Editing a minibinder against a quercetin dioxygenase-like cupin family protein

The target, a quercetin dioxygenase-like cupin family protein: MQRRSFLSLAAGALSAAAVDPLSAATSQATLHPVLSGMDRSGEAHNLGITTITFKVATQDSNGGLFVIEHATRQKGGPPRHIHPYQDEWFYVMEGEFLFEIGDDRLTLGHGDSILAPRNRPHAWAFVGSTGGKMLISYTPAGKMEAFFRDVSRGNAMPPQDAALFRKYDLELVGPPLSV

The starting binder, 67 residues long: KKTNKERDKLFIKNLPKLHKQFLKEYREKHPDDKEIMSEAVEESPSKLPPEANQEYWKYTSEMVDKM

This is the structural model for those sequences.
């Protein structure tokens, strides 16, 4: 199993000073897996009913992709919103999640996935009983990483604040799903 | 039964009023909560403490459904 040999992150590598310059150069060429349960930077971002970990940071993909994993512990989800500049893809890893995308509502479970295209109003809510896990990707990343870093400082799901959403190129358009 | 478009329009139109009404009701239930009594909370939903924010999420969806 090669997973442990990739635990060191290039981000901690090398300045000119206390580190081997040759090691820093070769570290940037080395694969940097994000292991199960881990955040790309070793963090956890608390949003109250859920904790998110970043799997692909904006910098890793030169802005092309941002990926998070939710570990949900209570029912609920974000208010209905629009991404003018990102498609949002959902992959349900564990538990059951209710989605509303445009006028369509559906519940998805283990192994199911769905795309919320840009400019389409959407929301999700965890509706299971024993916790849930879901991957979400944003293509391109836009300001989504910064949004989640800002919101997680409050240890709660995104406030229902239209100006906050607009700051990160989002549109708040409707209430959360009722669950 | 409202369409999704009608529901969302009502939410956006009423959000400032929903914030004020929620805050009034929440304060009545939590008279000793000093954090919820601040002026900052009146100015922005982003200043709600985590527990209040979670209740406000539930409140807005319920109240819009009743409109």
């Amino acid at each position: 199993m090669q997973r442990r040999s990739f635990l060191s992150l290039a981000a901690g590598a090398l300045s000119a000073a206390a580190v081997d310059p040759l090691s820093a150069a070769t570290s940037q060429a080395t694969l940097h897996p994000v292991l199960s349960g881990m955040d790309r930077s070793g963090e956890a971002h608390n949003l109250g009913i859920t904790t998110i970990t970043f799997k692909v940071a904006t910098q890793d993909s030169n802005g092309g992709l941002f990926v998070i994993e939710h570990a949900t512990r209570q029912k609920g989800g974000p208010p209905r919103h629009i991404h003018p500049y990102q498609d949002e893809w959902f992959y349900v890893m564990e538990g059951e999640f209710l989605f509303e995308i445009g006028d369509d509502r559906l519940t998805l479970g283990h192994g199911d996935s769905i795309l919320a295209p840009r400019n389409r109003p959407h929301a999700w809510a965890f509706v299971g009983s024993t916790g849930g896990k879901m991957l979400i990707s944003y293509t391109p990343a836009g300001k989504m990483e910064a949004f989640f870093r800002d919101v997680s400082r409050g240890n709660a799901m995104p406030p229902q604040d239209a100006a906050l959403f607009r700051k990160y190129d989002l549109e708040l358009v409707g209430p959360p799903l009722s669950v | 039964k409202k369409t999704n478009k009608e529901r969302d329009k009502l939410f956006i139109k009423n959000l400032p009023k929903l914030h004020k009404q929620f805050l009034k009701e929440y304060r009545e239930k939590h008279p000793d909560d000093k954090e919820i009594m601040s002026e900052a909370v009146e100015e922005s939903p982003s200043k709600l403490p985590p527990e209040a924010n979670q209740e406000y999420w539930k409140y807005t969806s319920e109240m819009v459904d009743k409109m």

The site consists mostly of loops and strands. The binder's first helix lies against target residues L172 to P175 and a charged patch formed by R80, E100, D103 and R105. A binder loop and the third helix meet the target's N155 to D161 loop, and that helix also reaches the target's P78, P79 and P176.

All structures and outcomes here are computed predictions, untested by experiment. Each step edits the parent sequence, meaning the best design so far.

What does L to N at position 15, in the binder's first helix, do?

Result: The edit is strongly disfavored by the calculation and is dropped. L15 rests against the target's Q160, whereas with the smaller, polar asparagine the binder cannot be placed reliably. Leucine's nonpolar surface may matter here.

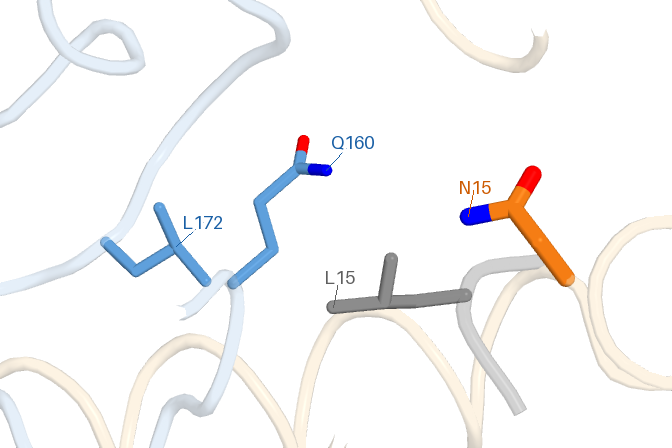
L to N at position 15, overlaid on the parent pose near target Q160 and L172, with the old side chain gray, the new one orange and target residues blue. Here and below, any dashes link polar atoms that lie close in one sampled model; a bond that most other predictions lack is treated as absent in the text.

How does N to Y at position 4, early in the first helix, fare?

Result: The modelled interface improves, and Y4 enters the parent sequence. Asparagine hydrogen bonds to the target's D103. Tyrosine instead lies against E100 and D103 and hydrogen bonds to R105, while binder D8 gains a salt bridge to target R80. The longer side chain may help by spanning more of the charged patch.

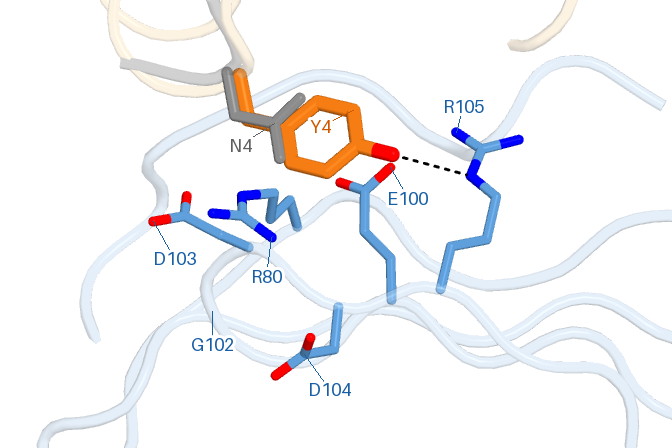
N to Y at position 4, with target E100, D103 and R105.

What follows from N to V at position 53, in the third helix?

Result: This is expected to hurt, so N53 stays. Both side chains touch the target's A156, but only asparagine hydrogen bonds to the backbone of M157. Valine has no polar group to offer, which probably explains the loss.

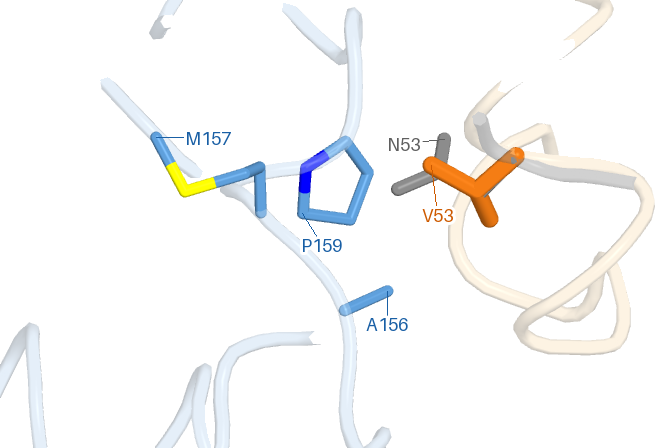
N to V at position 53, with target A156, M157 and P159.

What about D to G at position 8, in the first helix?

Result: The edit is predicted to be very damaging and is discarded. D8 pairs with the target's R80 and sits against V173 and G174, while the variant has no dependable placement. Glycine removes the charge and tends to loosen helices, and either effect could contribute.

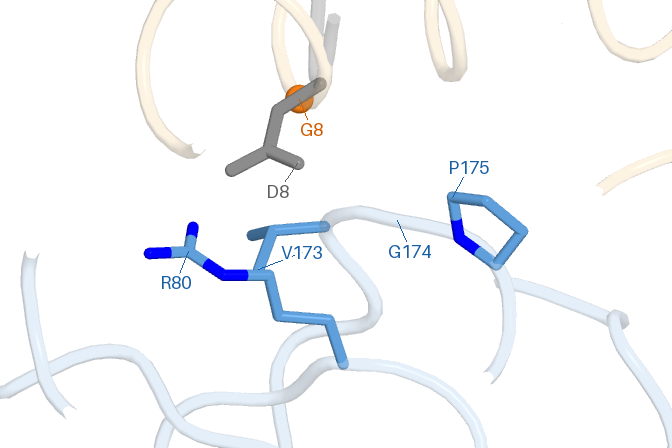
D to G at position 8, with target R80, V173 and G174.

How does the complex respond to L to R at position 15?

Result: Arginine is predicted to destabilize it greatly, and L15 remains. A long, charged side chain replaces the leucine beside target Q160, and no clear binding arrangement emerges. As with asparagine, lost nonpolar packing is a possible cause.

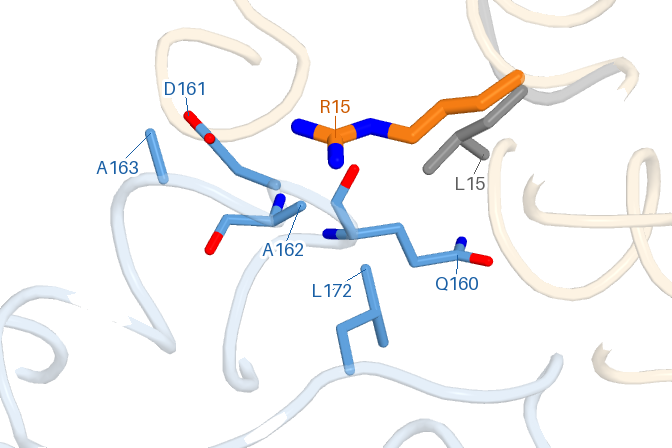
L to R at position 15, overlaid on the parent pose near target Q160, D161 and L172.

What happens with R to H at position 7, in the first helix?

Result: The modelled interface deteriorates sharply, so R7 is kept. Arginine forms a salt bridge with the target's E100 and touches P175, although it also lies near the positive R80 and R105. Histidine is shorter and mostly neutral, but the variant's placement is too uncertain to show which difference matters.

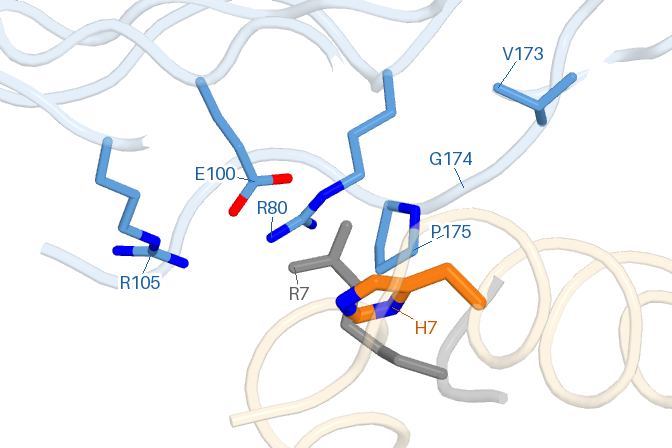
R to H at position 7, with target R80, E100, R105 and P175.

And L to H at position 15?

Result: The calculation strongly disfavors it, leaving the parent sequence unchanged. With a polar ring replacing the leucine against target Q160, the binder again finds no convincing position. All three replacements are more polar than leucine, suggesting a need for hydrophobic character, whether for the interface or for the binder's own fold.

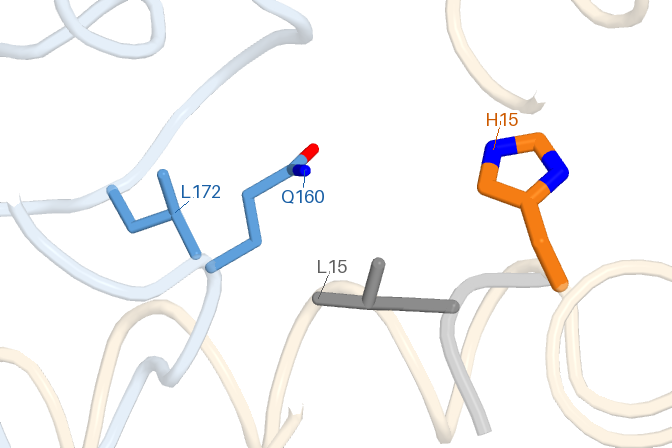
L to H at position 15, overlaid on the parent pose near target Q160 and L172.

What is the effect of F to Y at position 11, in the first helix?

Result: The edit is predicted to be advantageous, and Y11 is carried forward. Phenylalanine lies against the target's Q160, L172, G174 and P175. Tyrosine keeps these contacts, touches V173 and hydrogen bonds to Q160. The gain likely comes from adding a polar partner while preserving the ring's fit.

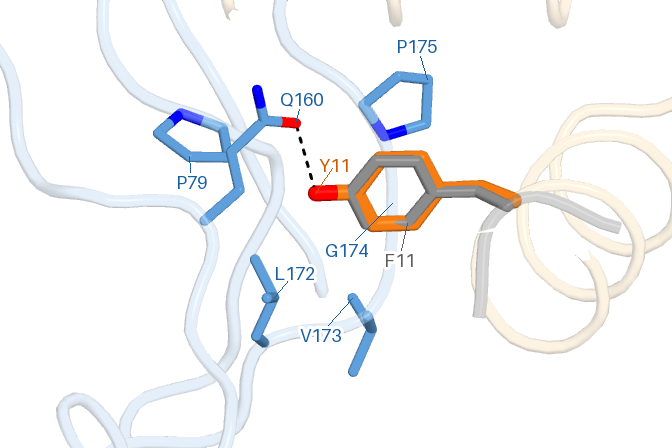
F to Y at position 11, with target Q160 and L172 to P175.

Where does P to Y at position 45, in the loop before the third helix, lead?

Result: It is expected to hurt badly and is not kept. Proline sits against target Q160, and the tyrosine variant cannot be positioned with confidence. The large ring may crowd the target or reshape the binder's loop.

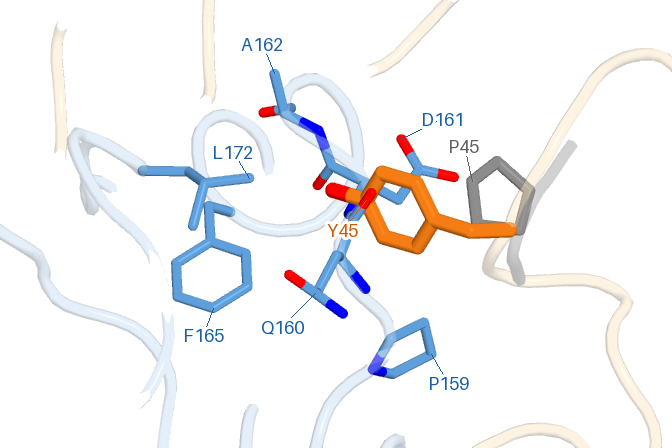
P to Y at position 45, overlaid on the parent pose near target P159, Q160 and D161.

What does W to Y at position 57, in the third helix, bring?

Result: The modelled interface improves greatly, and Y57 joins the parent sequence. Just before the edit, tryptophan touches the target's G76, G77 and P176 and hydrogen bonds to the G77 backbone. Tyrosine settles among P78, P79, M157, P158, Q160 and P176 and bonds to the P158 backbone. Binder Q54 also regains a hydrogen bond to target Q74.

Aromatic rings stack well against prolines, and the smaller ring may fit this pocket more readily. Tryptophan makes similar contacts in the starting design, however, so contacts alone do not explain the size of the gain.

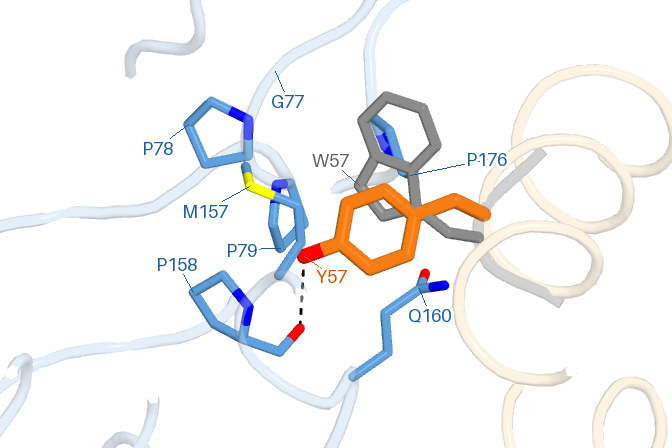
W to Y at position 57, with target P78, P79, M157, P158, Q160 and P176.

How does Y to I at position 11 turn out?

Result: Isoleucine is predicted to be highly damaging, so Y11 stays. It still touches the target's G174 and P175 but loses L172 and all contact with Q160, including the hydrogen bond. Binder Y4 and R7 also lose contacts. Hydrophobicity without the ring's reach appears insufficient.

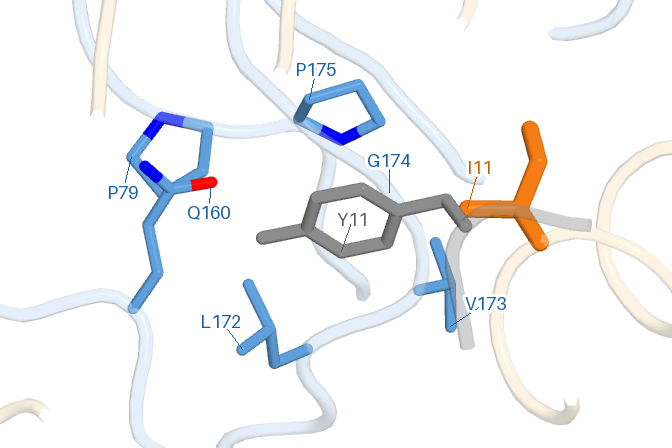
Y to I at position 11, with target Q160, L172, G174 and P175.

What about Y to Q at position 11?

Result: This is heavily disfavored by the calculation and is set aside. Of tyrosine's target partners, glutamine retains only G174, and despite its amide it forms no bond to Q160. The variants at this position together point to a need for an aromatic ring.

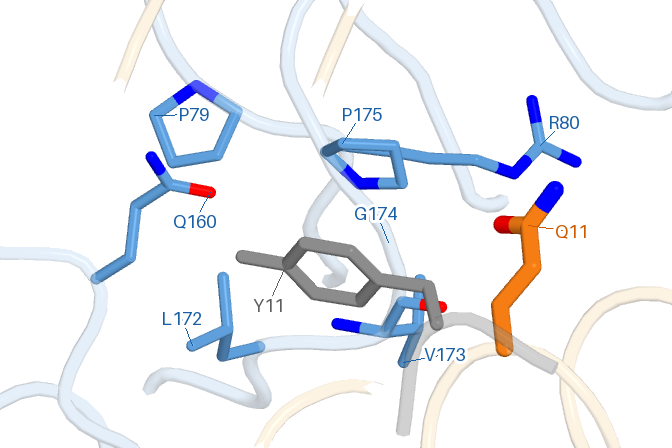
Y to Q at position 11, with target Q160, L172, G174 and P175.

What comes of Y to N at position 4, which restores the starting residue?

Result: The edit is predicted to be tolerated, with no clear change, and the parent sequence keeps Y4. Asparagine trades tyrosine's packing and its bond to target R105 for hydrogen bonds to D103 and the G102 backbone. Tyrosine's earlier advantage does not reappear, perhaps because binder Y11 and Y57 now anchor the complex.

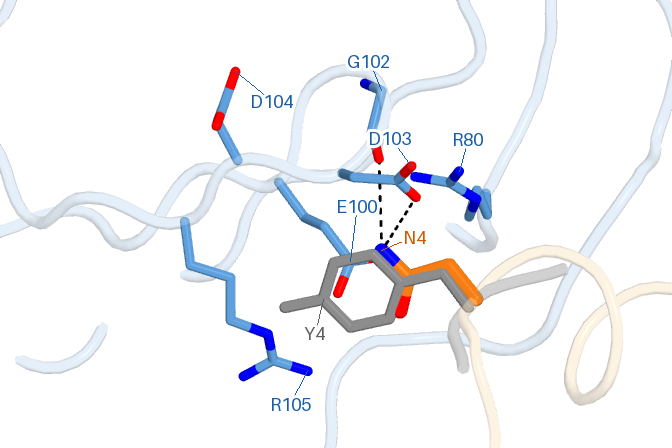
Y to N at position 4, with target E100, G102, D103 and R105.

How does S to L at position 46, in the binder's loop, compare?

Result: The modelled interface is about as good as before, and S46 remains. Serine touches the target's P159 and hydrogen bonds to D161, while leucine leans on P159, D161 and L164. Added packing plausibly offsets the lost bond.

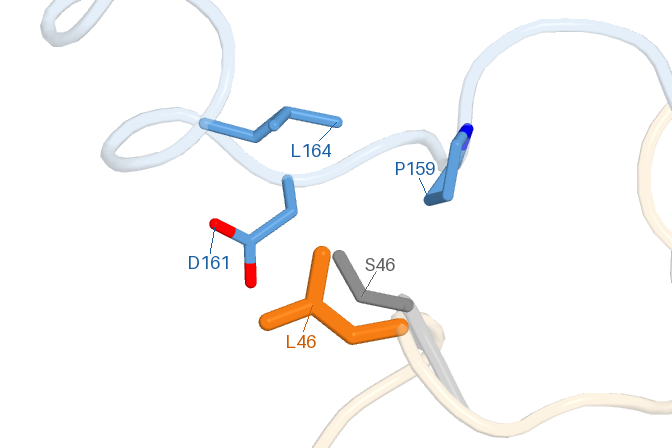
S to L at position 46, with target P159, D161 and L164.

What does R to V at position 7 do?

Result: It is expected neither to help nor to hurt, so R7 stays. Valine touches the target's R80 and gives up the E100 salt bridge and the P175 contact. Binder D8 also loses its salt bridge. Removing a positive charge near target R80 and R105 may compensate. Arginine is therefore dispensable here, and the contacts do not explain why histidine fares so poorly in an earlier parent sequence.

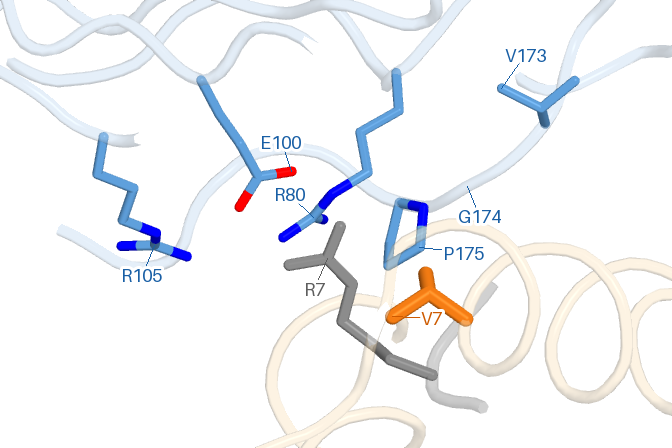
R to V at position 7, with target R80, E100, R105 and P175.

What happens with P to A at position 45?

Result: Alanine is predicted to be tolerated but brings no clear gain and is not adopted. Proline rests on the target's Q160 and D161, whereas alanine only grazes P159 and Q160. Set beside the tyrosine edit, made in an earlier parent sequence, this suggests that small size matters more than proline's rigidity.

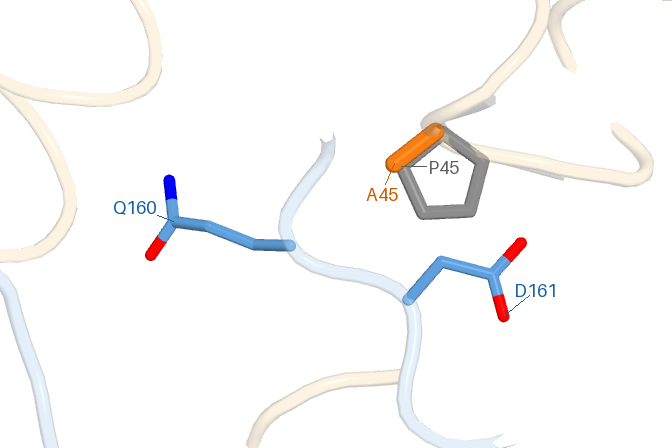
P to A at position 45, with target Q160 and D161.

How does Y to V at position 4 fare?

Result: The calculation shows no clear preference, and Y4 is retained. Valine keeps contact with the target's E100 but loses D103 and the hydrogen bond to R105. Those interactions seem to contribute little in this parent sequence.

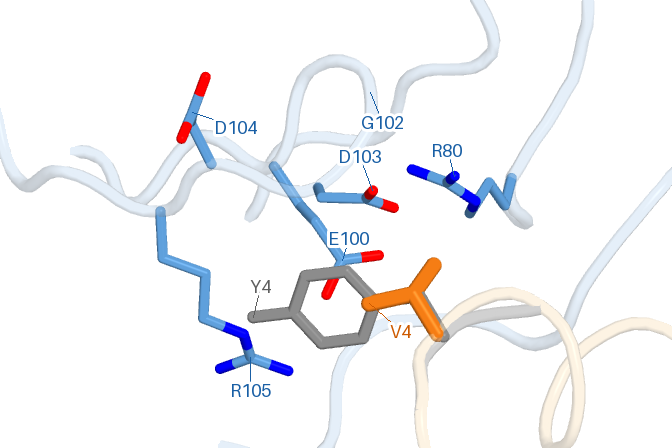
Y to V at position 4, with target E100, D103 and R105.

The best design carries N to Y at position 4, F to Y at position 11 and W to Y at position 57. The calculation strongly favors it over the start and predicts its interface with confidence.

Its sequence: KKTYKERDKLYIKNLPKLHKQFLKEYREKHPDDKEIMSEAVEESPSKLPPEANQEYYKYTSEMVDKM

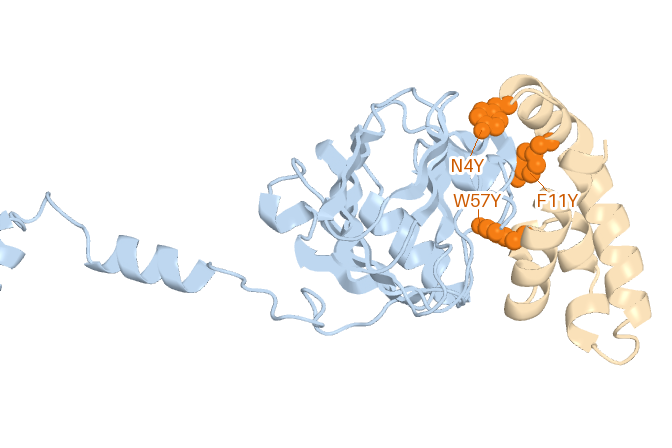
The whole final complex, with the target pale blue, the binder pale orange and the side chains that differ from the start as orange spheres.

Against this target, the predictions favor aromatic rings that also hydrogen bond. Binder Y57 sits in the proline-rich pocket and bonds to the backbone of target P158, while binder Y11 covers the target's L172 to P175 strand and bonds to Q160. They also favor keeping asparagine at position 53, probably for its bond to the target backbone, and aspartate at 8, although each is compared with just one alternative. Leucine is preferred at 15 but makes no target contact in the final model, so its role may be structural.

Binder positions 4 and 46 accept polar or nonpolar side chains once Y11 and Y57 are present, and in that setting position 7 accepts arginine or valine and position 45 proline or alanine. The predictions argue against losing the ring at 11, polar or charged residues at 15, glycine at 8, histidine at 7, valine at 53 and a bulky ring at 45.